# A nanobody against a bacterial ArsR family transcriptional regulator

Target sequence: MSKEEKIMTLHPQGKAGVNILKRRYDFIKDFFLKIVQEHGTITFEKLGDMAVDQLTESFDGKVLWYIVTVKLDLEVRGIIERIPKTSPHQLRMKN

Starting nanobody (VHH): EVQLQASGGGLVQAGGSLRLSCAASGSILGMLPMAWYRQSPGKERELVAKSFDGNTEYADSVKGRFTISNDAAKNTVDLQMNSLKPEDTAVYYCNALVYYRSGGDLRAEDVWGQGTQVTVSS

Predicted complex (target, then binder):
């Protein structure tokens, strides 16, 4: 019988990503993009805190690890971008 | 500042075993993926084993002989190396994506440990 579908995430600088369950990837990605779109710009820490607050009871994985892993993937895929030289680290949708 | 510290290398006879260990220093929220790489003289660094979210990957040359394991409570990753061959002689490096909070920021860094020498004599 087939295993649950997985997706290989992308990592900056051509390094190998990780092969995670696609349902976990999709869930975190949908949350991530909803929040970024709603805010226009948001610090990565605030997004992480919102994810912990909203997802810990419903998500069957370590929320912050997936948030970090998916954030790197979405940046490499050109879906989101870091606003250069911001501290704290700020994110927005890439046009 | 987060550092990874690798230990457990040494000299061993062919067919022997060694256990490498890698620990994160500092206050961290976690580290995944965790990996071991090795580099032989005159060659590029190559992936040996990677662990992420209950999954493992191994280089074909070490499958069945090496086992990667992690302890999230201790923030360590270990590499059990059995049935060692002279071809396994290399400097072994641990690597992890480490995430932590600093200065009101959530950070994720790709961190490398200092290498530990493994020498397998024939």
């Amino acid at each position: 019988m087939s295993k649950e579908e997985k997706i290989m995430t992308l990592h900056p600088q051509g390094k190998a990503g990780v092969n995670i369950l696609k349902r976990r990837y999709d869930f975190i990605k949908d949350f991530f993009l909803k929040i970024v779109q709603e805010h226009g710009t948001i610090t990565f820490e605030k997004l992480g805190d919102m994810a912990v607050d909203q997802l810990t009871e419903s998500f069957d994985g370590k929320v912050l690890w997936y948030i970090v892993t998916v954030k790197l993937d979405l940046e490499v895929r050109g879906i989101i971008e870091r606003i250069p030289k911001t501290s704290p680290h700020q994110l927005r949708m890439k046009n | 500042e987060v550092q990874l510290q690798a230990s457990g290398g040494g000299l061993v006879q062919a067919g022997g075993s060694l256990r490498l260990s890698c620990a994160a220093s500092g206050s961290i929220l976690g580290m995944l993926p965790m990996a071991w790489y090795r580099q032989s003289p005159g060659k590029e660094r190559e992936l040996v084993a990677k662990s992420f979210d209950g999954n493992t990957e191994y280089a074909d040359s070490v499958k069945g002989r090496f086992t990667i394991s992690n302890d999230a409570a201790k923030n360590t990753v270990d590499l059990q190396m059995n049935s060692l061959k002279p071809e396994d002689t290399a400097v072994y490096y641990c690597n992890a994506l480490v995430y932590y909070r600093s200065g009101g920021d959530l950070r994720a860094e790709d961190v490398w440990g200092q290498g530990t020498q493994v020498t397998v004599s024939s």

None of these binders has been made or assayed; structures and binding effects alike are predictions. Numbering is sequential along each chain and follows no antibody scheme.

The target site combines a hydrophobic helical surface around Trp65 and Val68, a strand carrying Lys15 and Val18, an acidic patch at Glu45 and Asp49, and a loop bearing Pro88 and His89. The nanobody meets it with its loops CDR1, CDR2 and CDR3. Each trial edits the reference, the best design so far, and is compared with it.

## 1. Leu32→Tyr + Asp105→Pro

With Leu32→Tyr + Asp105→Pro, predicted binding is weaker, and the starting design remains the reference. Leu32 in CDR1 rests against target Trp65, while Asp105 in CDR3 hydrogen-bonds to target Glu45 and His89. Tyrosine adds bulk and proline restricts the backbone, but the variant has no reliable pose, and either edit could be responsible.

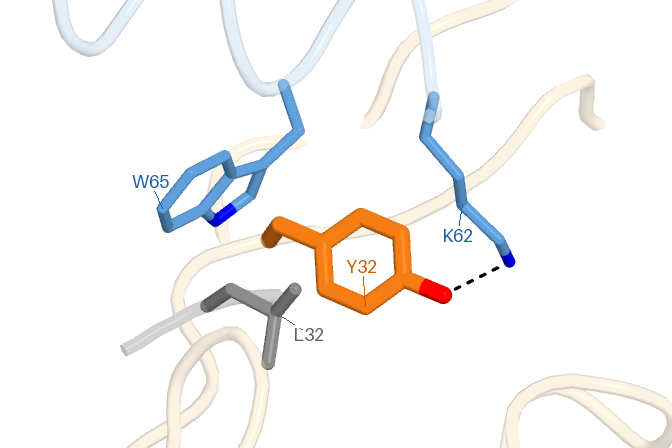
Leu32→Tyr near target Lys62 and Trp65, with the old side chain gray, the new one orange and target residues blue. Only one of the repeated predictions is pictured each time, with dashes for its possible hydrogen bonds; a bond that most other predictions lack is treated as absent in the text.

## 2. Tyr99→Lys + Leu106→Ile

The Tyr99→Lys + Leu106→Ile variant is predicted to bind more weakly and is dropped. In the reference CDR3, Tyr99 covers target Leu64, Trp65 and Val68, and Leu106 meets target Phe44 and Glu45. A charged lysine plausibly suits the hydrophobic patch poorly, although the variant's placement is uncertain and isoleucine may contribute.

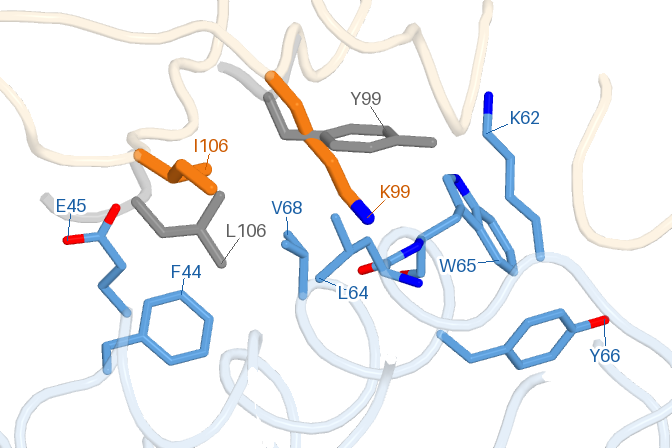
Tyr99→Lys + Leu106→Ile overlaid on the reference pose, near target Phe44, Glu45, Trp65 and Val68.

## 3. Phe52→Tyr

Phe52→Tyr makes predicted binding much stronger and enters the reference. The CDR2 phenylalanine lies against target Val18, Ile20 and Trp65. Tyrosine trades the Ile20 contact for target Asn19 and hydrogen-bonds to its backbone. The likely advantage is a hydroxyl that anchors the ring to the strand. Elsewhere, binder Asp105 gains a hydrogen bond to target His89 and loses its backbone bond to target Glu45.

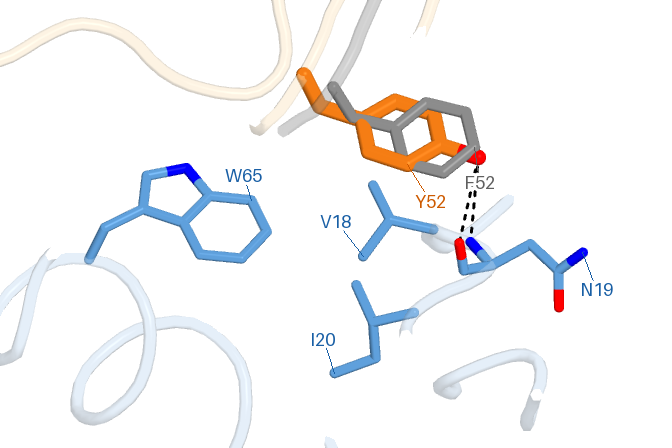
Phe52→Tyr among target Val18, Asn19, Ile20 and Trp65.

## 4. Tyr52→Arg + Asn55→Asp

Predicted binding is much weaker after Tyr52→Arg + Asn55→Asp, so neither edit is kept. Arginine replaces the ring and hydroxyl that engage the target strand, while aspartate adds charge where CDR2 only grazes target Lys6 and Asn19. Losing tyrosine is a plausible cause, but the edits are not separated and the new contacts are unresolved.

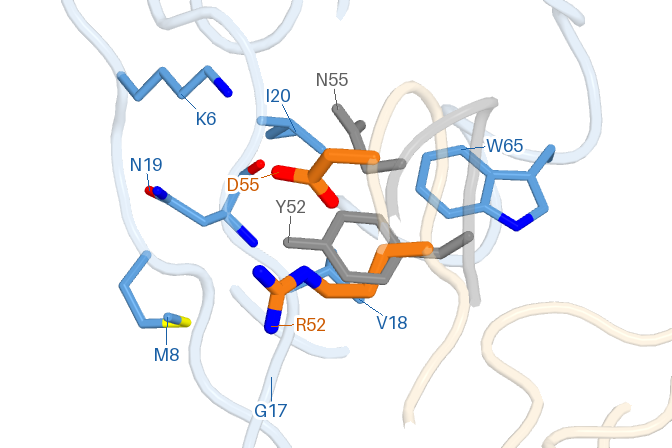
Tyr52→Arg + Asn55→Asp superimposed on the reference pose, near target Lys6, Val18, Asn19 and Trp65.

## 5. Met31→Pro

The Met31→Pro variant is predicted to bind much more weakly and is discarded. Met31 in CDR1 has no persistent target contact, and the variant cannot be placed reliably, so contacts do not explain the result. Proline may distort the loop that presents neighboring Leu32.

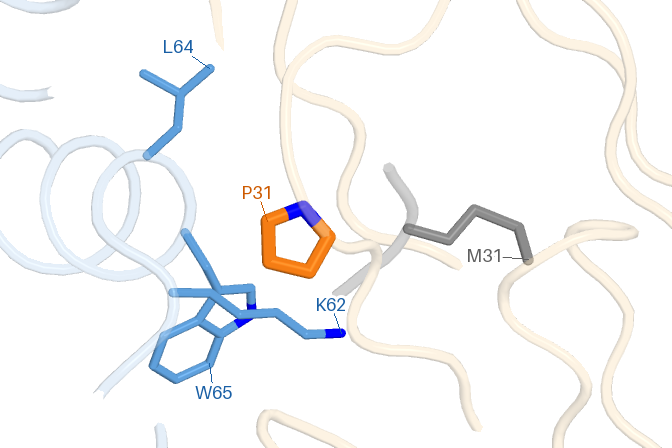
Met31→Pro laid onto the reference pose beside target Lys62, Leu64 and Trp65.

## 6. Arg101→Ser

Arg101→Ser gives much weaker predicted binding, and arginine stays. This CDR3 residue forms salt bridges with target Glu45 and Asp49. No dependable pose emerges for the variant, but serine is short and neutral, so the loss of charge pairing with the acidic patch is the probable cause.

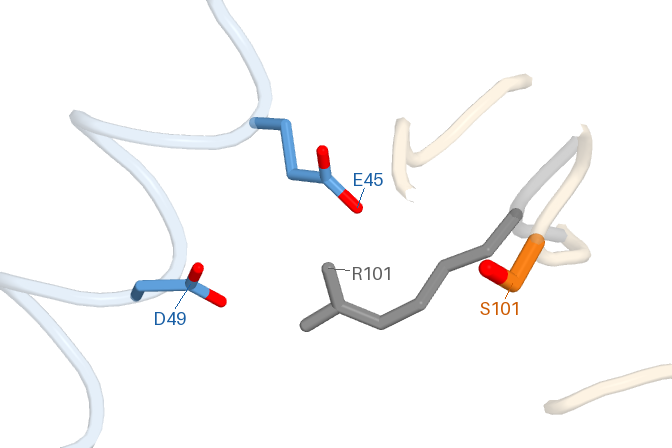
Arg101→Ser overlaid on the reference pose, with target Glu45 and Asp49.

## 7. Lys50→Met

Lys50→Met leaves predicted binding essentially unchanged, and the reference stands. Lys50 in CDR2 hydrogen-bonds to the backbone of target Gly17, whereas methionine merely brushes that residue. The bond may be worth little overall, since a charged amine must shed water to form it.

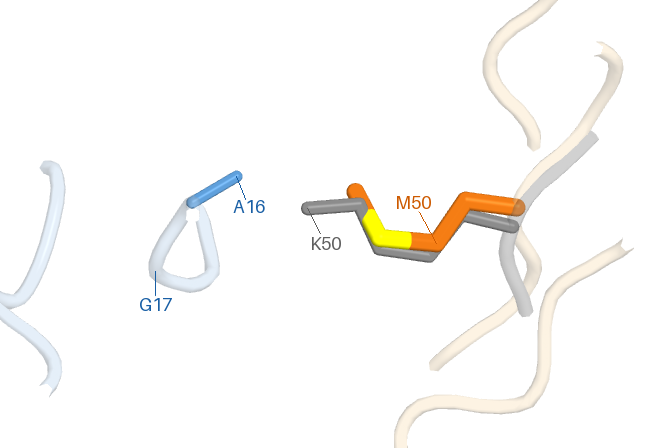
Lys50→Met beside target Ala16 and Gly17.

## 8. Asp110→Glu

With Asp110→Glu, the nanobody is predicted to bind much more weakly, so aspartate is retained. Asp110 in CDR3 lies against target Lys15 and forms a salt bridge with it. Glutamate preserves the charge but adds a methylene group, and the variant finds no convincing pose. Side-chain length apparently matters, either for the salt bridge or for the shape of the loop.

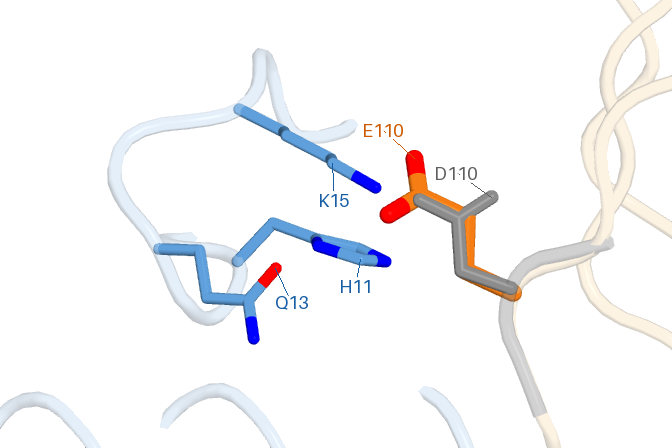
Asp110→Glu superimposed on the reference pose, near target His11, Gln13 and Lys15.

## 9. Leu32→Ile

The Leu32→Ile variant is predicted to bind more tightly and becomes the reference. Leucine contacts target Trp65, while isoleucine also reaches Val68 and Thr69. Branching closer to the backbone seems to fit this helical surface better. In addition, binder Met31 gains a backbone hydrogen bond to target Trp65, and binder Leu97 settles against target His11.

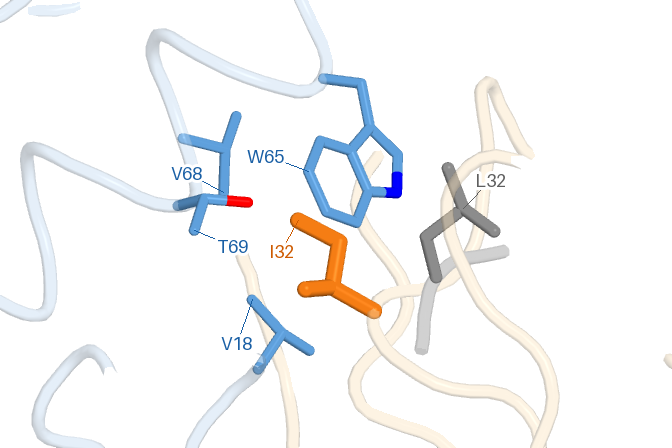
Leu32→Ile with target Val18, Trp65, Val68 and Thr69.

## 10. Leu29→Pro + Asp110→Glu

Leu29→Pro + Asp110→Glu makes predicted binding much weaker and is rejected. In the reference, the backbone of CDR1 Leu29 hydrogen-bonds to target Lys62, and Asp110 pairs with target Lys15. The variant's contacts are uncertain. Given trial 8, glutamate could account for the loss, leaving the effect of proline unknown.

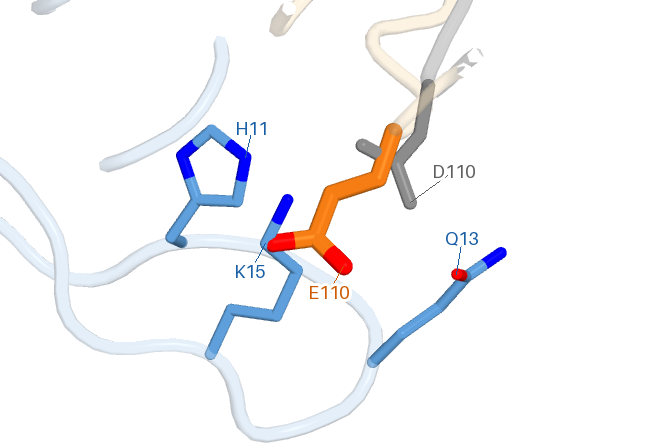
The Asp110→Glu edit laid onto the reference pose, with target His11, Gln13 and Lys15.

## 11. Arg107→Leu + Ala108→Thr

Predicted binding is stronger with Arg107→Leu + Ala108→Thr, and both CDR3 edits are carried forward. Arg107 has no stable target partner, and its replacement only skims target His89. Ala108 lightly touches target Val68; threonine does the same and also grazes target Leu72. Such marginal contacts do not explain the gain, and neither edit can be credited alone.

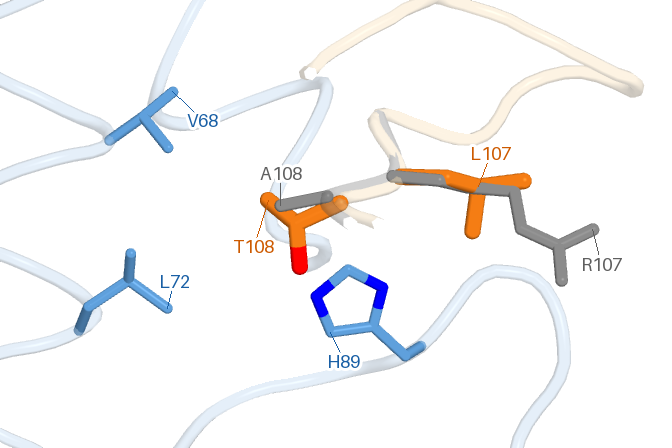
Arg107→Leu + Ala108→Thr near target Val68, Leu72 and His89.

## 12. Met31→Pro

On the updated reference, Met31→Pro gives much weaker predicted binding, and methionine stays. The backbone hydrogen bond to target Trp65 survives, and binder Leu106 even gains contact with target Val68. Contacts again offer no explanation, but the repeated result suggests that CDR1 accommodates proline poorly at this position.

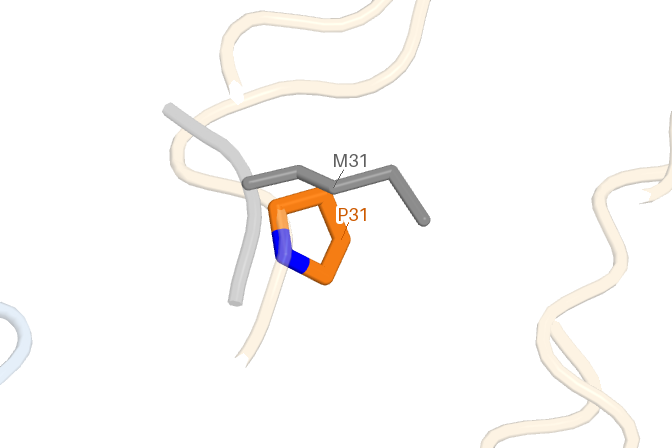
Met31→Pro, with no target residue near enough to be shown.

## 13. Asp105→Phe

The Asp105→Phe variant is predicted to bind more weakly and is set aside. Aspartate sits against target Pro88 and His89, hydrogen-bonding to the histidine's backbone and side chain. Phenylalanine retains only the Pro88 contact, and binder Leu29 loses its bond to target Lys62. This target loop appears to prefer a small polar partner to a hydrophobic ring.

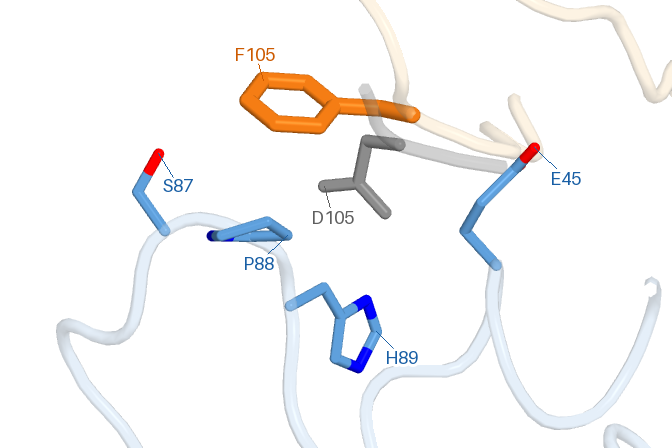
Asp105→Phe beside target Glu45, Ser87, Pro88 and His89.

## 14. Ile32→Leu

After the reversion Ile32→Leu, predicted binding is weaker, so isoleucine remains. Leucine still meets target Trp65 and Val68 but misses Thr69, and binder Tyr52 loses contact with target Trp65. Together with trial 9, this points to shape as the deciding difference between these isomers.

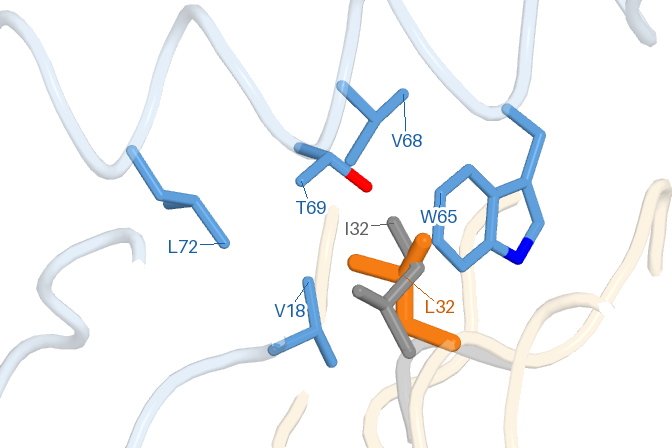
Ile32→Leu among target Val18, Trp65, Val68, Thr69 and Leu72.

## 15. Leu29→Gly

Predicted binding is about the same with Leu29→Gly, and the reference keeps leucine. The backbone hydrogen bond to target Lys62 disappears, and glycine makes no lasting contact in its place. Both that bond and the leucine side chain therefore seem dispensable.

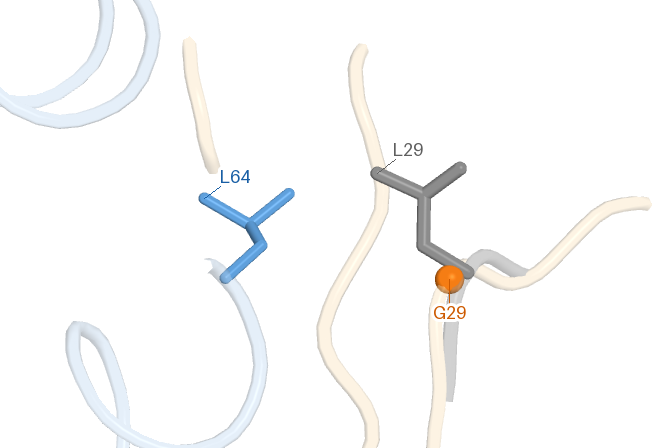
Leu29→Gly near target Leu64.

## 16. Pro33→Tyr

With Pro33→Tyr, the nanobody is predicted to bind more tightly, and the edit is adopted. Proline in CDR1 contacts target Val18; tyrosine keeps that contact and also lies against target His11 and hydrogen-bonds to it. Its longer reach probably helps, as may a freer backbone.

Nearby contacts shift as well. Binder Ile32 gains a backbone hydrogen bond to target Trp65, and binder Lys50 bonds to the backbone of target Ala16. Binder Leu29, Ile32 and Tyr52 lose their respective contacts with target Lys62, Thr69 and Trp65.

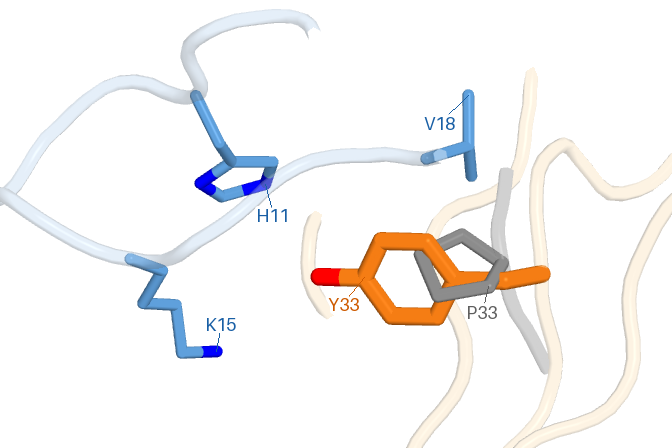
Pro33→Tyr with target His11, Lys15 and Val18.

## The final design

The best design carries Leu32→Ile + Pro33→Tyr + Phe52→Tyr + Arg107→Leu + Ala108→Thr. It is predicted to bind much more tightly than the starting nanobody, and its interface is modeled with confidence.

Final sequence: EVQLQASGGGLVQAGGSLRLSCAASGSILGMIYMAWYRQSPGKERELVAKSYDGNTEYADSVKGRFTISNDAAKNTVDLQMNSLKPEDTAVYYCNALVYYRSGGDLLTEDVWGQGTQVTVSS

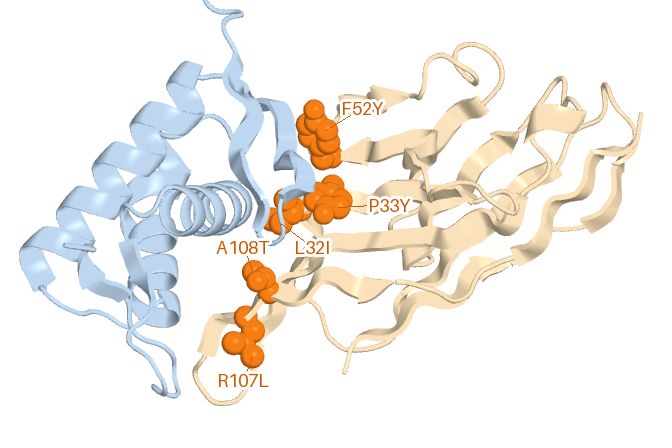
The final complex, with the target pale blue, the binder pale orange and side chains that differ from the start as orange spheres.

## What this target wants from a binder

On the target's helical patch around Trp65 and Val68, the predictions favor a β-branched isoleucine at binder position 32, alongside the aromatic Tyr99. Along the target strands, they favor rings that can also hydrogen-bond: binder Tyr33 for target His11, and binder Tyr52 for the backbone of target Asn19.

The favored polar partners are specific: a long, positive Arg101 for target Glu45 and Asp49, a short, acidic Asp110 for target Lys15, and a hydrogen-bonding Asp105 for target His89. Binder Leu106 supplies hydrophobic contact with target Phe44, though its contribution is not isolated, and binder Leu107 and Thr108 are supported only as a pair.

The predictions argue against proline at binder position 31, serine at 101, phenylalanine at 105 and even the conservative glutamate at 110. Leu29→Gly and Lys50→Met each remove a hydrogen bond at little predicted cost, so those positions appear to offer more freedom.